Biochemist: The target is the PX domain of sorting nexin-4 from Komagataella pastoris: VYIRSKVSQPLKESDGQNFYISYLIETETNEPGLAKTKLKVRRRFSDSNFLYNCLANDFPTSIIPPLPNKQRLEYIKGDRFGEYFTTKRSIALNNFLNRISKHPLLKQAKIYHIFLEDSVNW

The starting nanobody is: QVQLVETGGGLVQAGGSLRLSCVASGGTLSPNAMGWFRQAPGKERDFVAGILRSGGSTYYQDSVKGRFTISRDNAKNTVYLQMNSLKPEDTAVYYCKAVTYDDYDDSYIPDVWGRGTLVTVSS

Predicted structure:
Amino acid sequence: VYIRSKVSQPLKESDGQNFYISYLIETETNEPGLAKTKLKVRRRFSDSNFLYNCLANDFPTSIIPPLPNKQRLEYIKGDRFGEYFTTKRSIALNNFLNRISKHPLLKQAKIYHIFLEDSVNW
Amino acid sequence: QVQLVETGGGLVQAGGSLRLSCVASGGTLSPNAMGWFRQAPGKERDFVAGILRSGGSTYYQDSVKGRFTISRDNAKNTVYLQMNSLKPEDTAVYYCKAVTYDDYDDSYIPDVWGRGTLVTVSS
């Protein structure tokens, strides 16, 4: 039983008033709790923060994989919406999701499965 | 949207000093980080120095370390660049840059640039 996710393709999107960066998350899995064996969804970084917070709340005795810190002097020097920084964030999100997939309790969390699915329930 | 205004440029002899100021105004959020860039004629805009809002973390281009000091007054939303031991190669238009991000650095909030202030260092 496995869940394997790949995070790629940062894309600037609009929610009608503001712009943000979304990331494509493609998942291959045989986990029974997921609706399909191949899933495809776009998520923004704040979605991953919400997932982290839900896991921390629901599994208080588990060590939740970390998300990257936001303190970045390098942001002054470069373009934080450019390829360098969005690639770094894609890699960090990829590591975050695949560490959850290897955790015996967290991999079964309902909110994690909903995060991976392209569903109106999110 | 935050606006940046640089002041303090001018003509100075080699070995002299200048202090640049950059005031951030407008906008609903104080910038999380601010910095200085410079552009000499015919050259690309180069990073000079940066500082975080918390006031402790700074970063300098190697060519200015020990000569330039960046500082910030958060109450005035102002960043300063103290430039000492100036050299003719420091001649450039100096631009202030501000970076603002929300709590999760999730929203696309474009960086803001000032109009620039000219610094001329004569030999």

Where does it sit?

Structural biologist: Its CDR3 meets the target's Phe19, the Arg44 to Ser46 stretch, Tyr75, Arg80 and Arg89, while CDR1, CDR2 and framework residues cover the target's Leu73, Ile76 and Lys77. Numbering is sequential along each chain, not by an antibody scheme. All structures and binding outcomes here are predicted, not measured.

Biochemist: What does Tyr101→Gln + Asp106→Asn do in CDR3?

Structural biologist: The predicted effect is strongly negative. Tyr101 lies against the target's Tyr75 and Arg80, while Asp106 pairs with its Arg44 and hydrogen-bonds to Ser46 and nearby backbone. The mutant has no reliable pose; losing either the ring or the charge could be responsible.

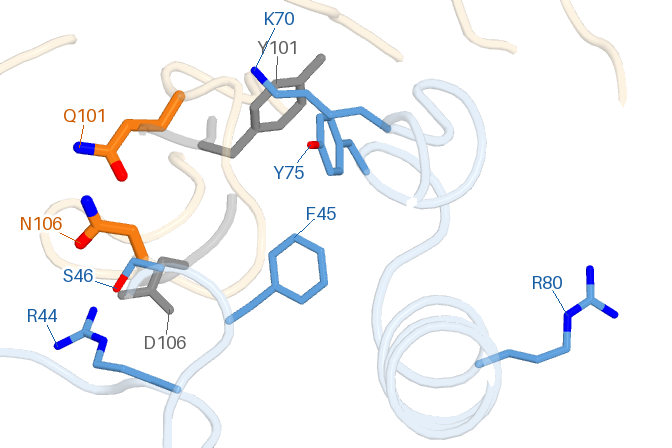
Tyr101→Gln + Asp106→Asn near target Arg44, Ser46, Tyr75 and Arg80, with old side chains gray, new ones orange and target residues blue. Throughout, dashed lines are the polar contacts of just the one model drawn; the description keeps to bonds found in a majority of the models.

Biochemist: And Asp106→Ser + Ile109→Asp?

Structural biologist: It is predicted to bind far more weakly, with no settled pose. Serine cannot form the salt bridge, and a charge at 109, whose backbone bonds to the target's Arg80, evidently does not compensate.

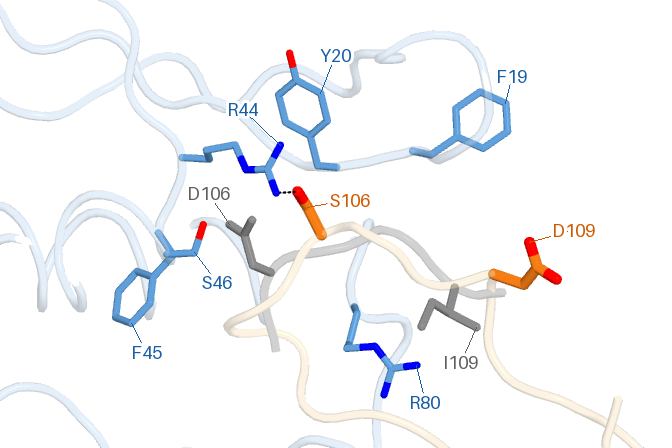
Asp106→Ser + Ile109→Asp near target Arg44, Ser46 and Arg80.

Biochemist: Thr100→Trp + Ile109→Tyr, also in CDR3?

Structural biologist: Predicted binding is essentially unchanged. Position 109 keeps its backbone hydrogen bond to the target's Arg80, but 100 loses its own. The binder's Tyr108 trades packing on target Lys12, Phe19 and Tyr20 for Arg80.

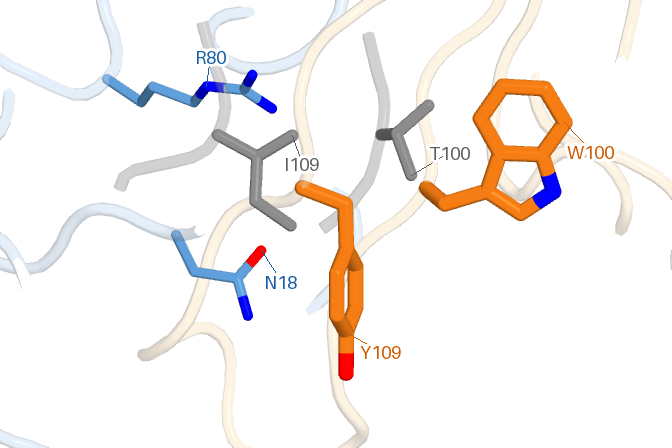
Thr100→Trp + Ile109→Tyr beside target Asn18 and Arg80.

Biochemist: What about Gly35→Met in CDR1 + Asp111→Glu in CDR3?

Structural biologist: That is predicted to impair binding severely, leaving the pose uncertain. Gly35 grazes the target's Ile76, and Asp111 pairs with its Arg80. Methionine may crowd the site, or the longer acid may be misplaced.

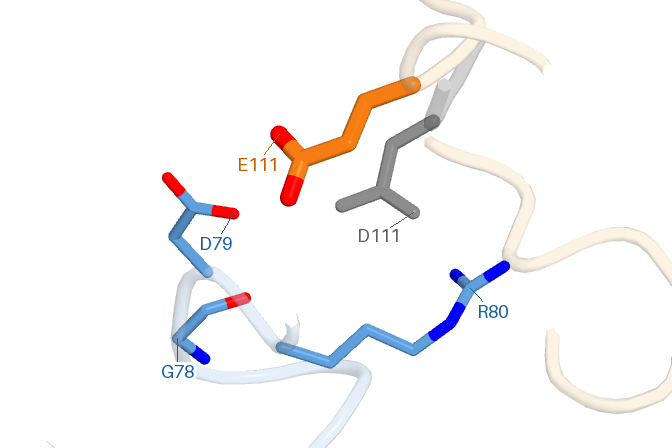
Asp111→Glu near target Asp79 and Arg80, with the mutant laid onto the earlier pose.

Biochemist: Thr100→Asn + Tyr108→Asn?

Structural biologist: The predicted effect is negative, and no dependable pose emerges. Thr100's backbone bonds to the target's Arg80. Tyr108 packs among its Lys12, Phe19, Tyr20 and Phe81, a surface asparagine is probably too small to cover.

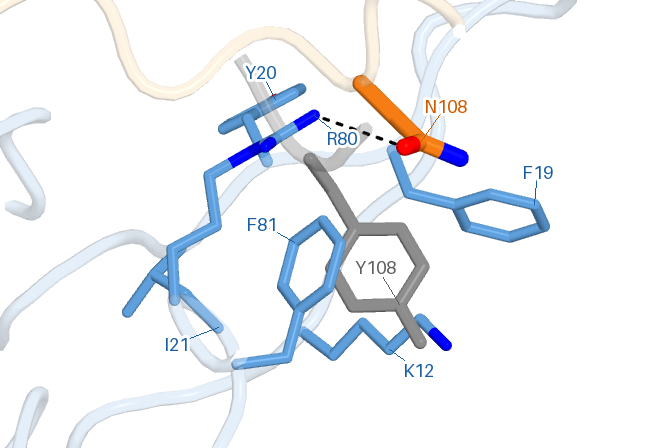
Tyr108→Asn among target Lys12, Phe19, Tyr20 and Phe81.

Biochemist: Tyr59→Asn in CDR2 + Ile109→Met?

Structural biologist: This mutant is predicted to bind more tightly and becomes the incumbent. Asn59 keeps contact with the target's Leu73 but gives up Lys77, and Met109 loses the backbone bond to Arg80. Meanwhile the binder's Tyr108 gains target Arg80 and Arg89, and its Pro110 meets Phe19. CDR3 may be better seated, but neither edit can be credited alone.

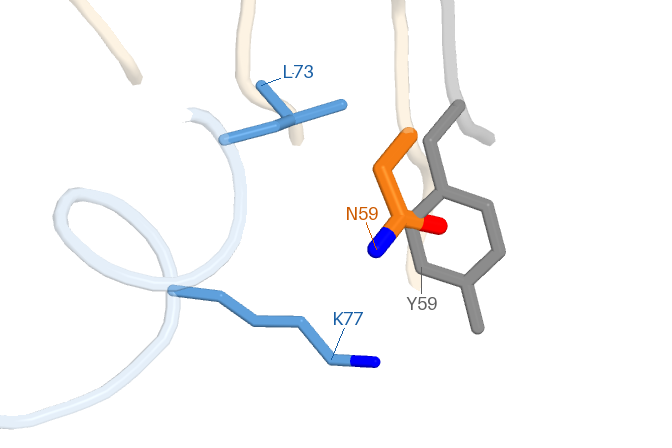
Tyr59→Asn beside target Leu73 and Lys77.

Biochemist: Tyr108→Ile on that background?

Structural biologist: It is predicted to impair binding greatly, with no trustworthy pose. Tyr108 bonds backbone to backbone with the target's Phe19, packs against Arg80 and Phe81, and hydrogen-bonds to Arg89. Branched isoleucine presumably cannot replace a flat, polar ring.

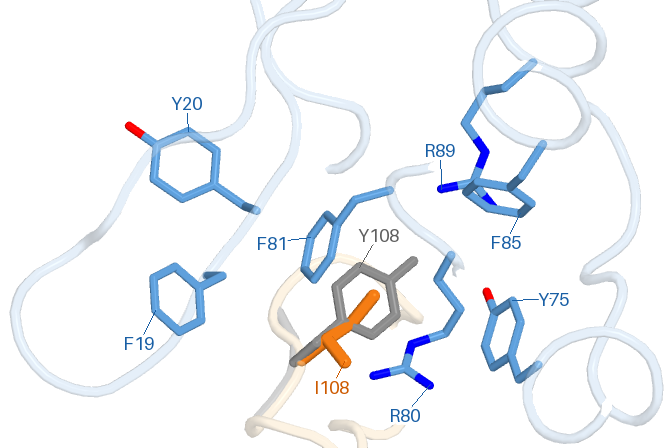
Tyr108→Ile among target Phe19, Arg80, Phe81 and Arg89.

Biochemist: Ala33→Val, in CDR1?

Structural biologist: The predicted effect is positive, so this is the new incumbent. Alanine touches the target's Ile76; valine reaches Leu73 too, and the binder's Leu52 picks up target Gln71. The added methyl groups probably fill space against this hydrophobic patch.

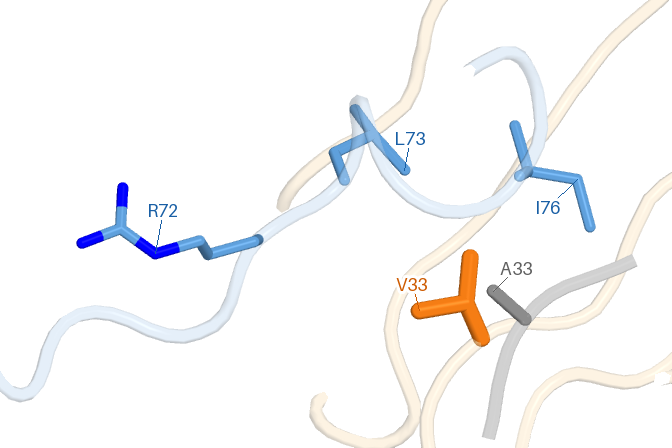
Ala33→Val against target Leu73 and Ile76.

Biochemist: Tyr108→Asn by itself?

Structural biologist: It is predicted to bind much more weakly. Asparagine loses the backbone bond to the target's Phe19 and the packing on Arg80 and Phe81. Target Arg89 also switches partner from the binder's Asp105 to Asp106, suggesting the ring helps position the loop.

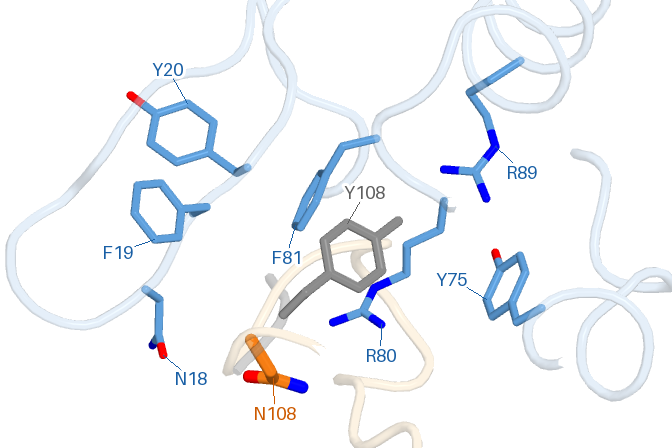
Tyr108→Asn near target Phe19, Arg80, Phe81 and Arg89.

Biochemist: Asp106→Gly + Asp111→Asn?

Structural biologist: The predicted effect is heavily negative, and the pose is unresolved. The edits remove the acids paired with the target's Arg44 and Arg80, and glycine may also loosen the loop.

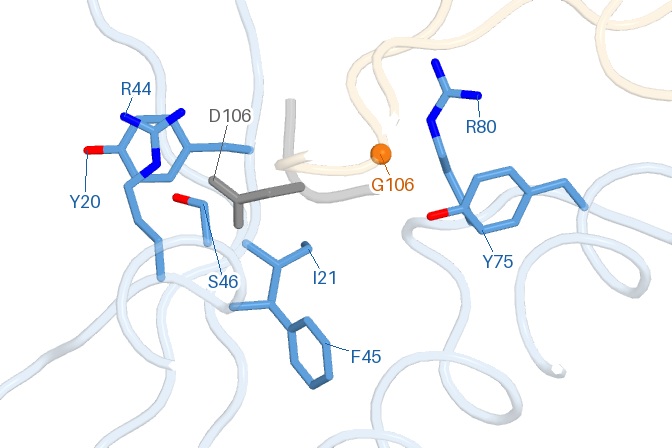
Asp106→Gly near target Arg44, Phe45 and Ser46.

Biochemist: Asp105→Val, in CDR3?

Structural biologist: Binding is predicted to be far weaker. Asp105 hydrogen-bonds to the target's Tyr75 and forms a salt bridge with Arg89; valine offers just a backbone bond to Arg44. The binder's Asp106 leaves Arg44 for Arg89, so the neighbouring acids seem to hold each other in place.

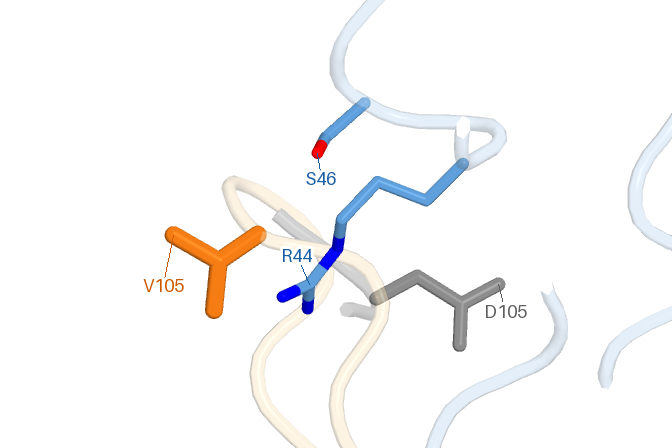
Asp105→Val near target Arg44 and Ser46, with the old binder laid onto the new pose.

Biochemist: Met109→Trp?

Structural biologist: That is predicted to impair binding sharply. Both residues only brush the target's Asn18 and Arg80, so direct contacts don't explain it. The binder's Tyr104 loses target Asn49 and its Asp105 loses the Tyr75 hydrogen bond, hinting at a shifted loop.

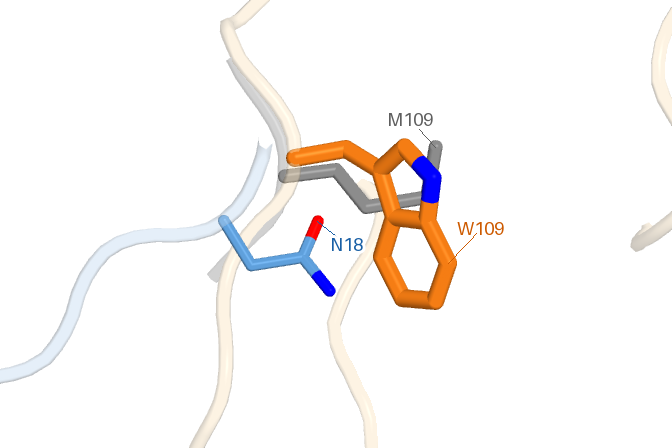
Met109→Trp beside target Asn18.

Biochemist: Ser57→Thr in CDR2 + Tyr101→His?

Structural biologist: The mutant is predicted to bind far more weakly and has no credible pose. Ser57 hardly reaches the target's Leu73, whereas Tyr101 packs on Tyr75 and bonds to Arg72's backbone. Histidine may be too short, though the edits aren't separated.

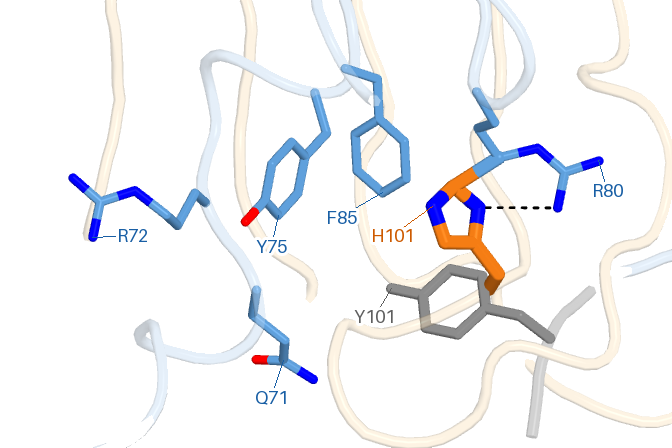
Tyr101→His near target Arg72 and Tyr75.

Biochemist: Asp111→Ser?

Structural biologist: The predicted effect is large and negative. The salt bridge to the target's Arg80 disappears, and serine finds no lasting contact. With nothing else edited, that points to the charge pair.

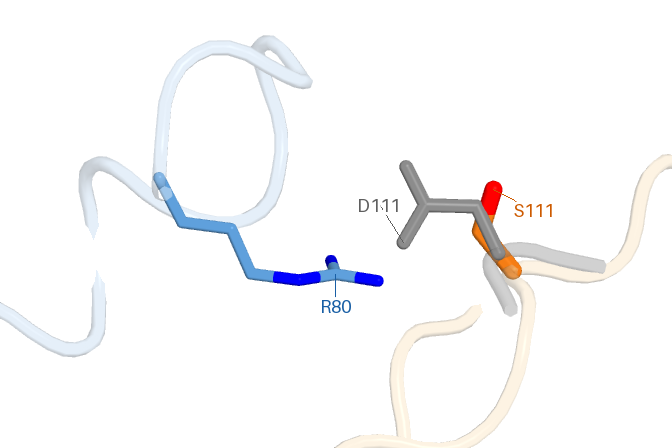
Asp111→Ser beside target Arg80.

Biochemist: Ile51→Pro, in CDR2?

Structural biologist: It is predicted to impair binding drastically, leaving no firm pose. Ile51 scarcely touches the target's Leu73, so the cause is probably internal: proline lacks a backbone NH and may distort the strand supporting CDR2.

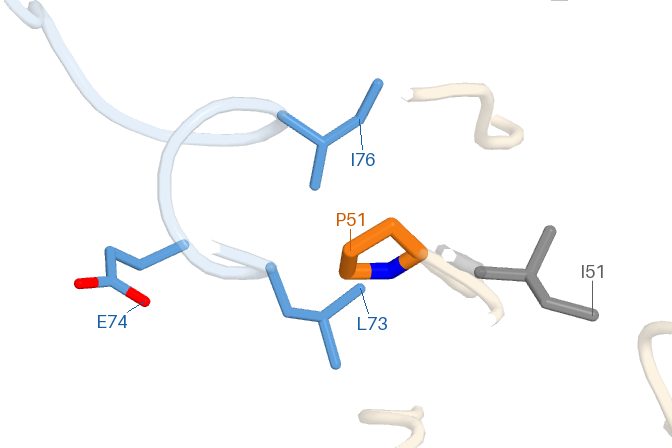
Ile51→Pro near target Leu73 and Ile76, with the mutant laid onto the earlier pose.

Biochemist: Thr58→Ile in CDR2 + Tyr108→His?

Structural biologist: The pair is predicted to improve binding and becomes the incumbent. Position 58 only skims the target's Leu73 either way. His108 keeps tyrosine's contacts with target Phe19, Arg80 and Phe81, adding packing on Tyr75 and a hydrogen bond to Arg80, and the binder's Met109 backbone now bonds to Arg80 too. A compact polar ring seems to fit, though Ile58 may contribute.

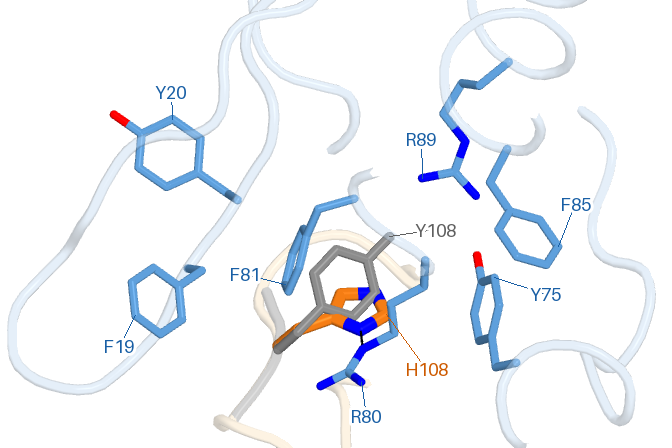
Tyr108→His among target Phe19, Tyr75, Arg80 and Phe81.

Biochemist: Asp106→Arg + Pro110→Leu, both in CDR3?

Structural biologist: The predicted effect is strongly negative, with no convincing pose. Arginine would face the target's Arg44 with a like charge, and leucine replaces a rigid proline resting on its Phe19. Either could unseat the loop.

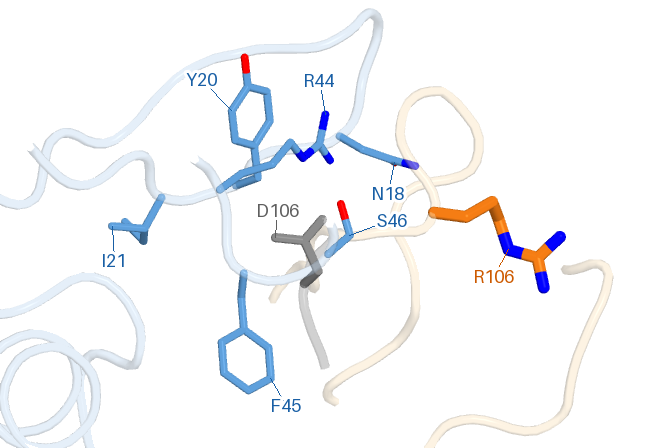
Asp106→Arg near target Arg44, Phe45 and Ser46, with the mutant laid onto the earlier pose.

Biochemist: Which design is best overall?

Structural biologist: The one carrying Ala33→Val + Thr58→Ile + Tyr59→Asn + Tyr108→His + Ile109→Met, predicted to bind far more tightly than the start, with a confidently modelled interface: QVQLVETGGGLVQAGGSLRLSCVASGGTLSPNVMGWFRQAPGKERDFVAGILRSGGSINYQDSVKGRFTISRDNAKNTVYLQMNSLKPEDTAVYYCKAVTYDDYDDSHMPDVWGRGTLVTVSS

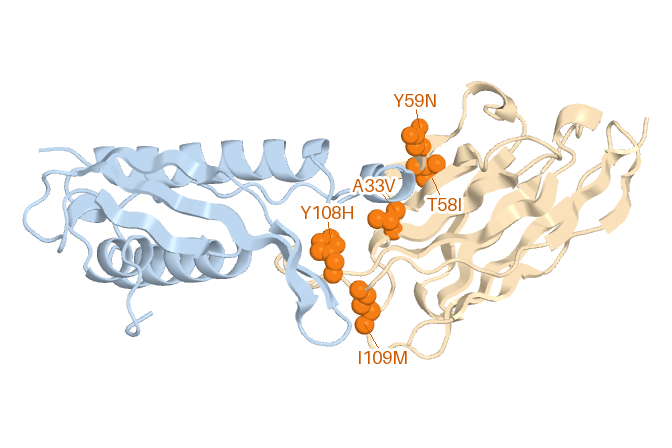
The final complex, with the target pale blue, the binder pale orange and side chains that differ from the start as orange spheres.

Biochemist: So what does this target want?

Structural biologist: The predictions favor CDR3 acids facing the target's arginines: Asp105 at Arg89, Asp106 at Arg44 and Asp111 at Arg80. Single edits support 105 and 111, while 106 only ever changes alongside another position. They also favor a ring, histidine or tyrosine, at binder position 108, against target Arg80 and Phe81 with its backbone bonded to Phe19.

The target's Leu73, Tyr75 and Ile76 suit nonpolar cover. The binder's Val33 improves on alanine there, and its Phe37, Phe47, Leu52, Val99 and Tyr101 supply packing throughout.

The predictions argue against removing or reversing the binder's acidic charges, and against isoleucine or asparagine at 108, tryptophan at 109 and proline at 51. The last two show that even positions with little target contact can matter.